The target was an Arc-like DNA binding domain-containing protein from Sulfurimonas sp.

Target sequence: MNRKKIIATVKSQEEEKVPFSLKLPASLKEDIQSLAEKESVSMNSLIVVTLQSLINDDCGNELNKTKSFLVDYRDYLYHQLTGFYPTDPDEAIMKDTMKSKINALNSLLEDDK

Starting minibinder sequence: SEELKEKLIELNDELIDITYEEAKEREELREAAEASGEAEDEEEKAEKIERYKEKNTTVDAYLERAKEIFAEAEAEN

A model of the two together, with the target as the first chain:
């Protein structure tokens, strides 16, 4: 989820900040404020990271996002396999299919270990 | 390159849809098995398995496309 990635980036932030004045629509300010309180981060950090994402919208950034999603999908398949006990040949095909996807994901992510 | 970035964005959007549909089809198969035990409509169960296999083929095509796009992105530096 885009929101979780933004929050993680905010918590790892190190760069020095300078003053800047910004006027926001009231509903947007309330929404950002609510999210900041929910995730225990500042509004300023949320805005800064969001703007940095817009400015740094390049191929490397998108590649990393897609790889992160694929890692999550691979973990999901592993979890499904752990609880899956096929009772007939058709369900065994489903299990083999999930194993095949995990192997393809490992190759795509270049994770040999 | 702007074209490659656009391809990556589309790839990410497709992944979300594909994984949602795969999870939905798998959950429906589980619910059918639980509702009837194991002796409910065998034709219905077979139909749901075929839909799951079709969705799996879509995931295969996505992963093949992703492999090509990833290689292209790495080559650009």
């Amino acid at each position: 989820m885009n929101r979780k990635k933004i929050i993680a980036t905010v918590k790892s932030q190190e760069e020095e900040k300078v003053p800047f004045s910004l006027k926001l629509p009231a509903s947007l300010k309330e929404d950002i404020q609510s999210l900041a309180e929910k995730e225990s981060v500042s509004m300023n950090s949320l805005i800064v990271v969001t703007l940095q994402s817009l400015i740094n919208d390049d191929c490397g950034n998108e590649l990393n996002k897609t790889k992160s999603f694929l890692v999550d999908y691979r973990d999901y398949l592993y979890h499904q396999l752990t609880g899956f006990y096929p009772t007939d040949p058709d369900e065994a095909i489903m299990k083999d299919t999930m194993k095949s996807k995990i192997n393809a994901l490992n190759s795509l992510l270049e994770d040999d270990k | 390159s702007e074209e490659l970035k656009e391809k990556l964005i589309e790839l990410n959007d497709e992944l979300i849809d594909i994984t949602y549909e795969e999870a939905k089809e798998r959950e429906e198969l589980r619910e059918a098995a639980e509702a009837s035990g194991e002796a409910e409509d065998e034709e219905e169960k077979a139909e749901k398995i075929e839909r799951y296999k079709e969705k799996n083929t879509t995931v295969d095509a996505y992963l093949e496309r992703a492999k090509e796009i990833f290689a292209e992105a790495e080559a650009e530096n």

Binding was never measured; all structures and effects described here came from a structure prediction model.

The first mutant of the binder combined Phe70Pro and Glu76Pro, and its predicted binding was reduced. Phe70, in helix 2, had nestled among target Leu63, Thr66, Lys67, Leu70 and Leu108, whereas Glu76 only grazed target Cys59. The mutant could not be placed with confidence. Losing the aromatic ring and putting prolines in a helix were both plausible causes.

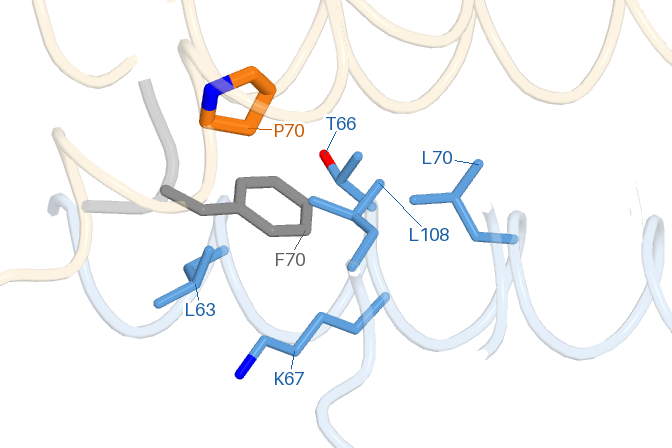
Phe70Pro overlaid on the earlier pose near target Leu63, Thr66, Lys67, Leu70 and Leu108, with the old side chain gray, the new one orange and target residues blue. Only one of the repeated predictions is pictured each time, with dashes for its possible hydrogen bonds; the text goes by what most predictions agree on, which may be fewer bonds.

Leu4Met with Lys53Glu was expected to hurt. Leu4, in helix 1, had rested on target Cys59, and Lys53, in helix 2, on target Ile93. No reliable pose emerged, so neither the more flexible methionine nor the charge reversal could be singled out.

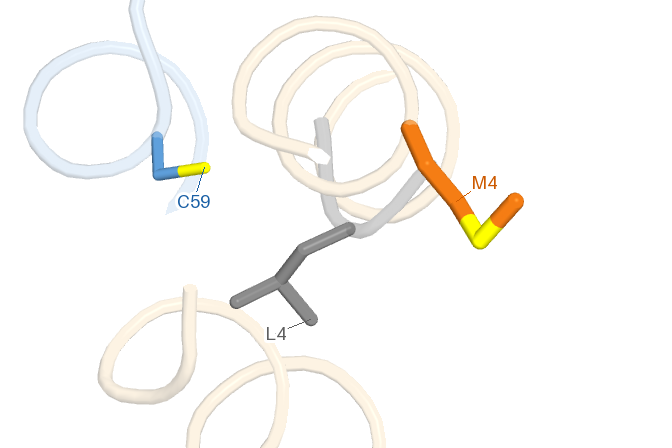
Leu4Met overlaid on the earlier pose beside target Cys59.

Ile16Val and Leu63Arg together lowered predicted binding and left the pose uncertain. The binder's Ile16 had lain against target Phe69, and its Leu63 against target Leu105. Valine shortened one hydrophobic side chain, while arginine brought charge to a site that probably disfavored it.

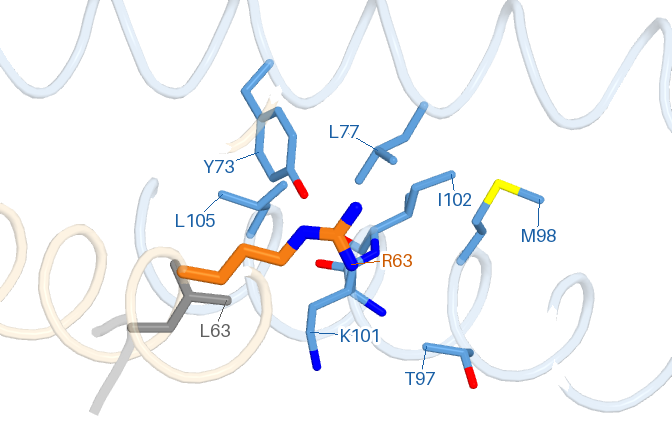
Leu63Arg overlaid on the earlier pose near target Tyr73, Met98, Lys101 and Leu105.

For Leu8Ala, Leu29Phe and Leu63Ile, predicted binding fell, with no dependable pose. In helix 1, Leu8 had covered target Cys59, Glu62 and Leu63, and Leu29 had met target Met94. Alanine may have left a gap, although the larger ring at 29 or the altered branching at 63 could also have contributed.

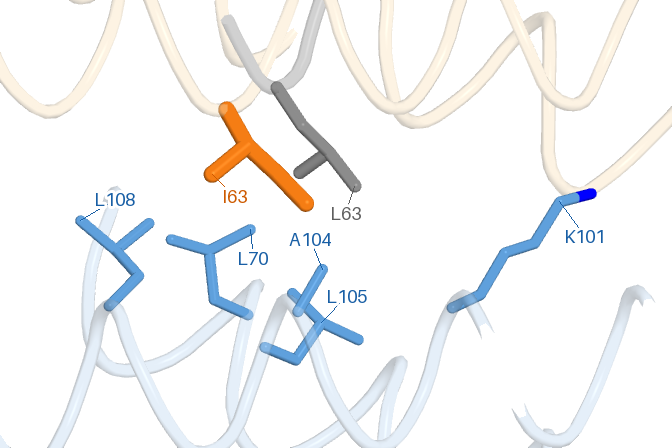
Leu63Ile near target Leu70, Lys101, Ala104, Leu105 and Leu108.

A mutant carrying Leu4Met, Ile9Val and Leu63Tyr was predicted to bind less well. The original residues had contacted target Cys59, Glu62 and Leu105, respectively. Tyrosine might have been too bulky or polar beside Leu105, but the placement was too uncertain to tell.

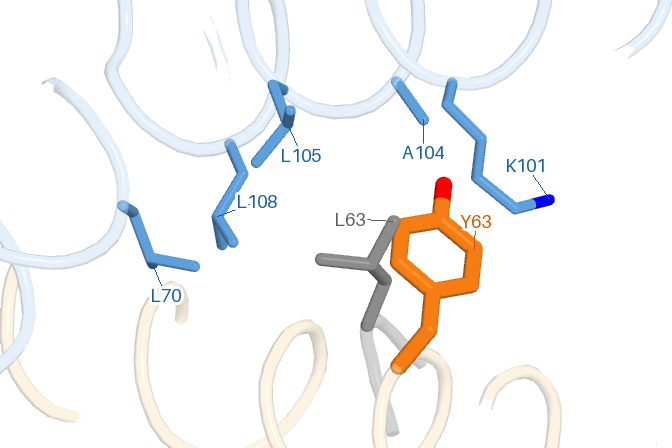
Leu63Tyr overlaid on the earlier pose near target Leu70, Ala104, Leu105 and Leu108.

Leu4Phe, Ile16Met and Glu74Ala also reduced predicted binding. Alanine could not keep the salt bridge from Glu74, in helix 2, to target Lys67, and the other mutations reshaped side chains facing target Cys59 and Phe69. No trustworthy new contacts were available.

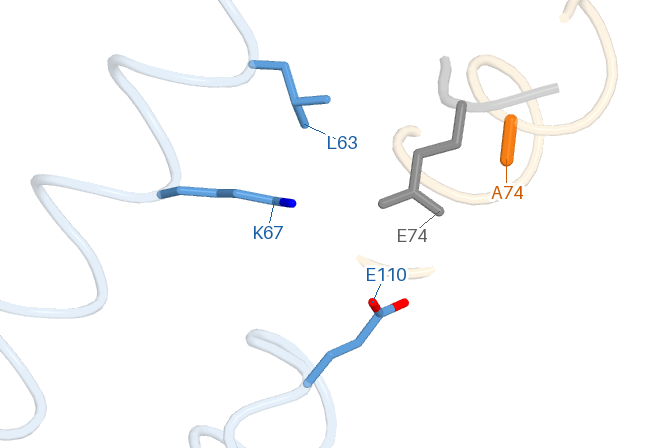
Glu74Ala overlaid on the earlier pose near target Leu63, Lys67 and Glu110.

Pairing Leu4Tyr with Arg26Tyr was expected to hurt, and the pose was unresolved. Arg26, in helix 1, had hydrogen-bonded to target Gln80 and leaned on target Met98. A rigid ring may have been a poor substitute for that long, flexible donor, or for the leucine beside target Cys59.

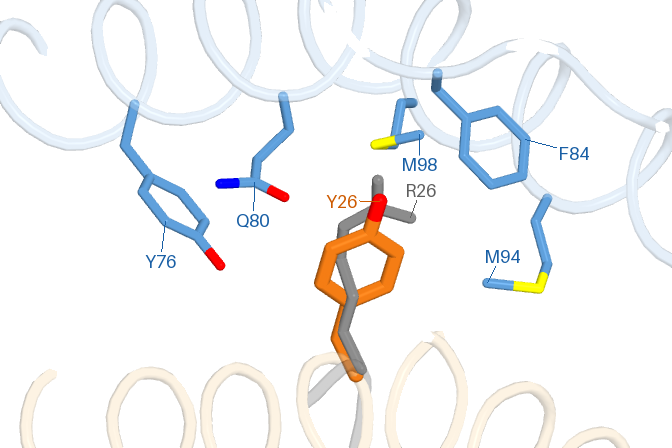
Arg26Tyr overlaid on the earlier pose near target Tyr76, Gln80, Met94 and Met98.

With Ser1Asn, Ile9Tyr and Val59Tyr, predicted binding declined. The binder's terminal Ser1 had hardly reached the target, but Ile9 and Val59 had sat against target Glu62 and Lys101. Tyrosines could have crowded those sites, though no convincing pose was found to show it.

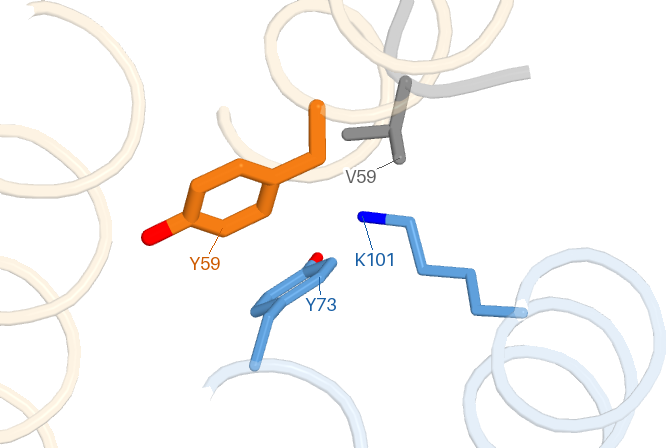
Val59Tyr near target Tyr73 and Lys101.

Ile49Val with Tyr52Phe left predicted binding essentially unchanged. These helix 2 residues had contacted target Asp90 and Met94, respectively, and lost only a methyl and a hydroxyl group. The mutations were perhaps mild enough to tolerate, but the pose was doubtful and neither was kept.

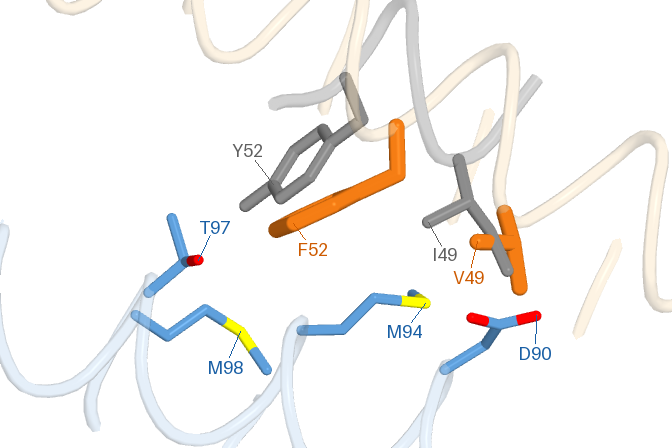
Tyr52Phe and Ile49Val near target Asp90, Met94, Thr97 and Met98.

Leu8Pro, Glu22Ser and Lys53Pro weakened predicted binding and gave no credible pose. Prolines replaced the residues facing target Cys59, Glu62, Leu63 and Ile93, and probably disturbed both helices. The binder's Glu22 had only brushed target Tyr73 and Tyr76. The starting design remained the running best.

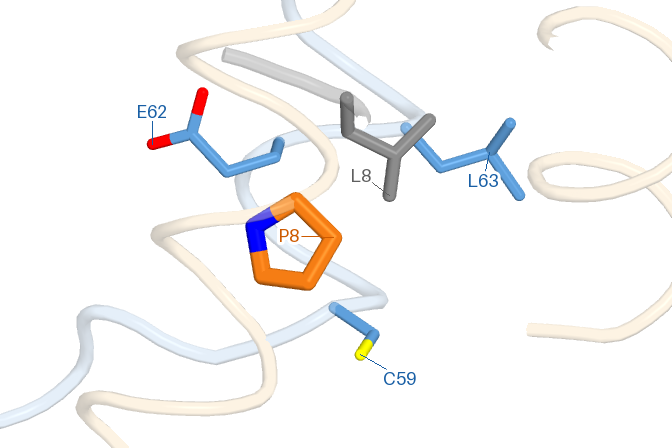
Leu8Pro overlaid on the earlier pose near target Cys59, Glu62 and Leu63.

Lys5Ala with Asp60Met greatly improved predicted binding and became the running best. In helix 1, Ala5 retained the lysine's contact with target Asp58 and added Cys59. In helix 2, Asp60 had formed a salt bridge with target Lys101; Met60 instead packed against that lysine and target Ala104. The binder's Glu22 took over the salt bridge, Asn56 settled against Lys101, and Ala66 reached target Leu108. The binder thus appeared to gain nonpolar packing while keeping a charge partner for the lysine, although the two mutations were not tested separately.

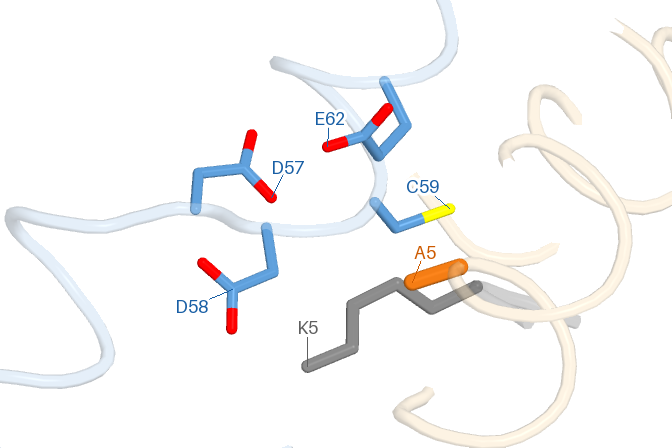
Lys5Ala near target Asp57, Asp58, Cys59 and Glu62.

Adding Ala5Thr and Ala66Leu made little difference to predicted binding, and neither was retained. Leu66 extended the alanine's contact with target Leu108 to target Thr66 and Leu70, but Thr5 only skimmed target Asp58, Cys59 and Glu62. The binder's Glu74 also lost its salt bridge, and Leu8 and Leu15 lost some packing. Gains and losses may have cancelled.

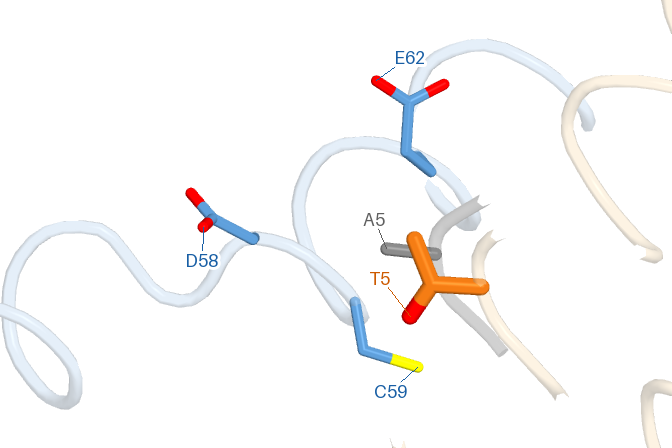
Ala5Thr near target Asp58, Cys59 and Glu62.

Met60Trp with Leu63Tyr sharply reduced predicted binding, leaving no reliable pose. The aliphatic originals had fitted against target Lys101, Ala104 and Leu105, where two large rings on neighboring turns of helix 2 may not have found room.

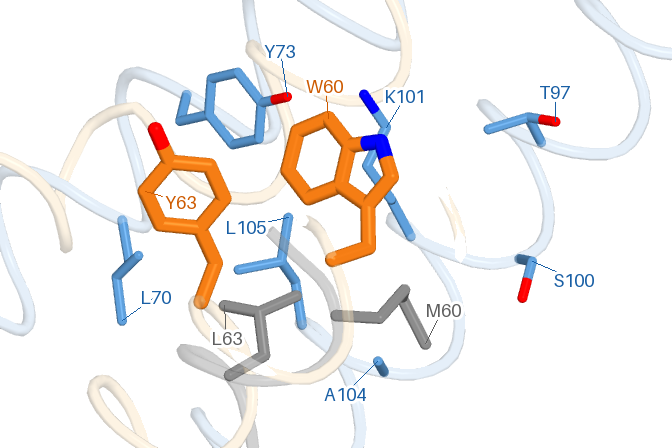
Leu63Tyr and Met60Trp overlaid on the earlier pose near target Lys101, Ala104 and Leu105.

Asp17Ser and Asn56His were expected to help, and both entered the running best. Position 17, in helix 1, made no steady target contact before or after. His56, like the asparagine, lay against target Thr97 and Lys101 and hydrogen-bonded to the latter. Elsewhere, the binder's Arg26 switched its hydrogen bond from target Gln80 to Tyr76 and approached the like-charged Lys101, Arg30 met target Phe84, and Glu22 lost a hydrogen bond to target Tyr73. These shifts did not clearly explain the gain.

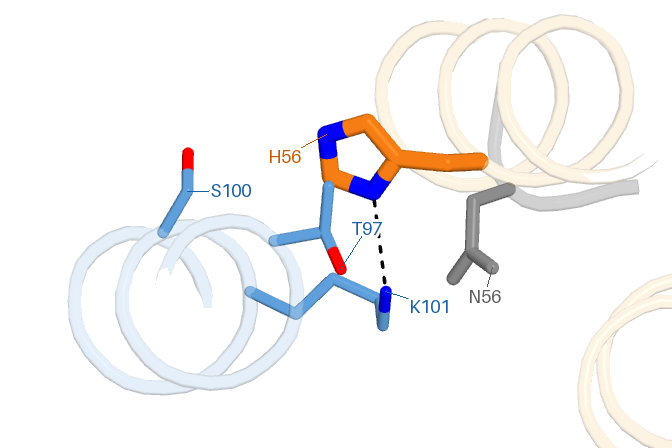
Asn56His near target Thr97, Ser100 and Lys101.

Asn12Arg, Leu29Phe and Ile49Lys improved predicted binding and were carried into the running best. Asn12, in helix 1, had scarcely touched the target. Arg12 formed a salt bridge with target Glu62, hydrogen-bonded to its backbone and to target Thr66, and lay along Lys65 and Thr66. Phe29 kept the contact with target Met94 and added Asp90, while Lys49 preserved the isoleucine's packing on target Ile93 and paired with Asp90. The binder's Leu8 gained a backbone hydrogen bond to Thr66, although Thr19, Arg30 and Tyr52 lost some packing. Long, positive side chains reaching acidic target residues offered a likely explanation, but no single mutation could be credited.

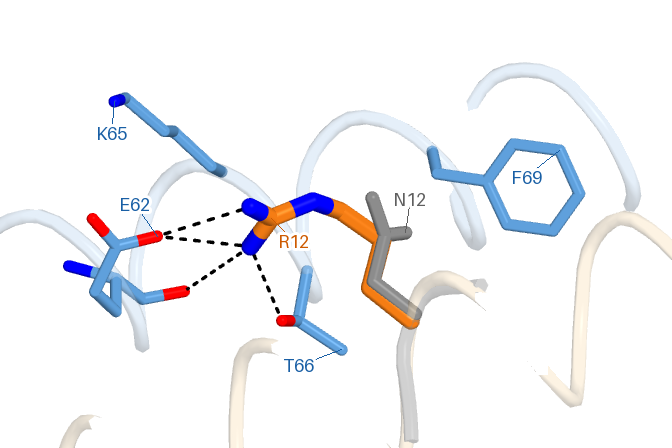
Asn12Arg near target Glu62, Lys65, Thr66 and Phe69.

Thr19Glu with Glu22Gln reduced predicted binding. In helix 1, Glu19 lay on target Tyr73 as the threonine had, but neutral Gln22 gave up the salt bridge to target Lys101 and made only faint contact with it. That loss, or the new charge beside the tyrosine ring, may have been responsible.

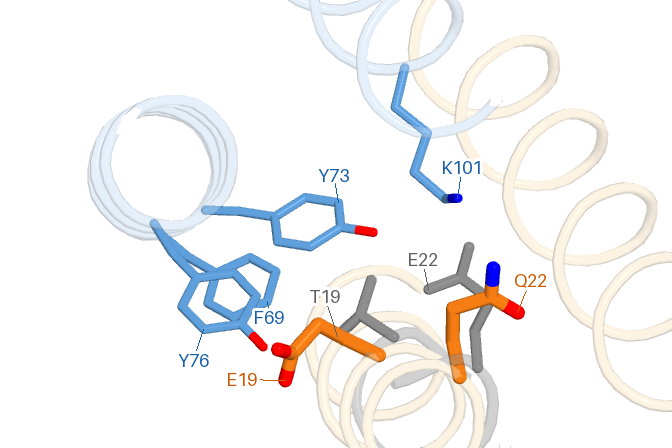
Thr19Glu and Glu22Gln near target Phe69, Tyr73, Tyr76 and Lys101.

Predicted binding dropped steeply with Glu22Lys and Tyr52Phe. Lys22 could not pair with target Lys101 and rested on target Tyr76, to which the binder's Arg26 lost its hydrogen bond. Phe52 packed on target Met94 and Thr97 but lacked the tyrosine's hydrogen bond to Thr97. The charge reversal was the stronger suspect, since Tyr52Phe had been tolerated earlier, albeit in a design without that bond.

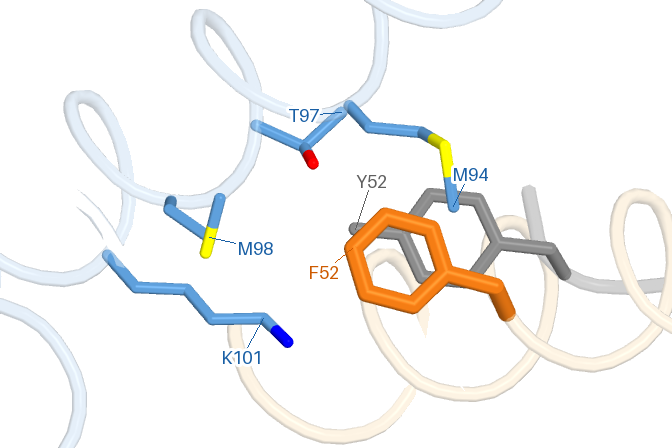
Tyr52Phe near target Met94, Thr97, Met98 and Lys101.

Leu15Phe with Ala66Glu was expected to hurt considerably. In helix 1, Phe15 kept the leucine's contacts with target Phe69 and Leu70 and added Tyr73. Glu66, however, made only glancing contact with target Thr66 and Leu108, and the binder's Leu8 lost its backbone hydrogen bond. Because leucine had been tolerated at binder position 66, charge seemed a likelier problem there than size, though crowding by Phe15 was not excluded.

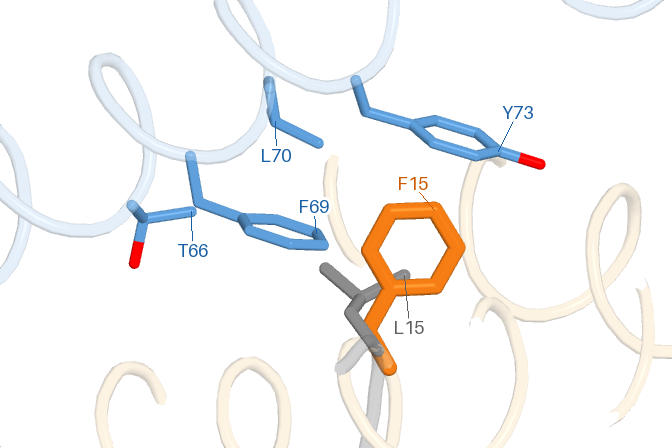
Leu15Phe near target Thr66, Phe69, Leu70 and Tyr73.

The best design overall carried Lys5Ala, Asn12Arg, Asp17Ser, Leu29Phe, Ile49Lys, Asn56His and Asp60Met. Its interface was confidently modelled, and its predicted binding was far better than that of the starting design.

Final sequence: SEELAEKLIELRDELISITYEEAKEREEFREAAEASGEAEDEEEKAEKKERYKEKHTTVMAYLERAKEIFAEAEAEN

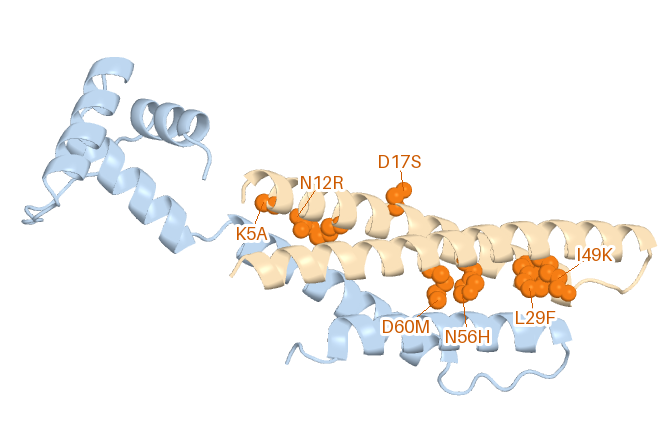
The final complex, with the target pale blue, the binder pale orange and side chains differing from the start as orange spheres.

Overall, the predictions favored a hydrophobic core, with binder Leu8, Leu15, Ile16, Leu63 and Phe70 covering target Leu63, Phe69, Leu70, Leu105 and Leu108. They also favored a small residue at binder position 5, a nonpolar one at 66, and flexible methionine at 60 against target Lys101 and Ala104. Around that core, the preferred design matched charges, pairing Arg12 with target Glu62, Lys45 and Lys49 with target Asp90, Glu22 with target Lys101, and Glu74 with target Lys67. Hydrogen bonds from binder Arg26, Tyr52 and His56 reached target Tyr76, Thr97 and Lys101, respectively.

The predictions disfavored helical prolines, large rings at binder positions 60 and 63, charge at 63 or 66, and loss of the acid at 22. Every mutant combined several mutations, so these preferences remained inferences.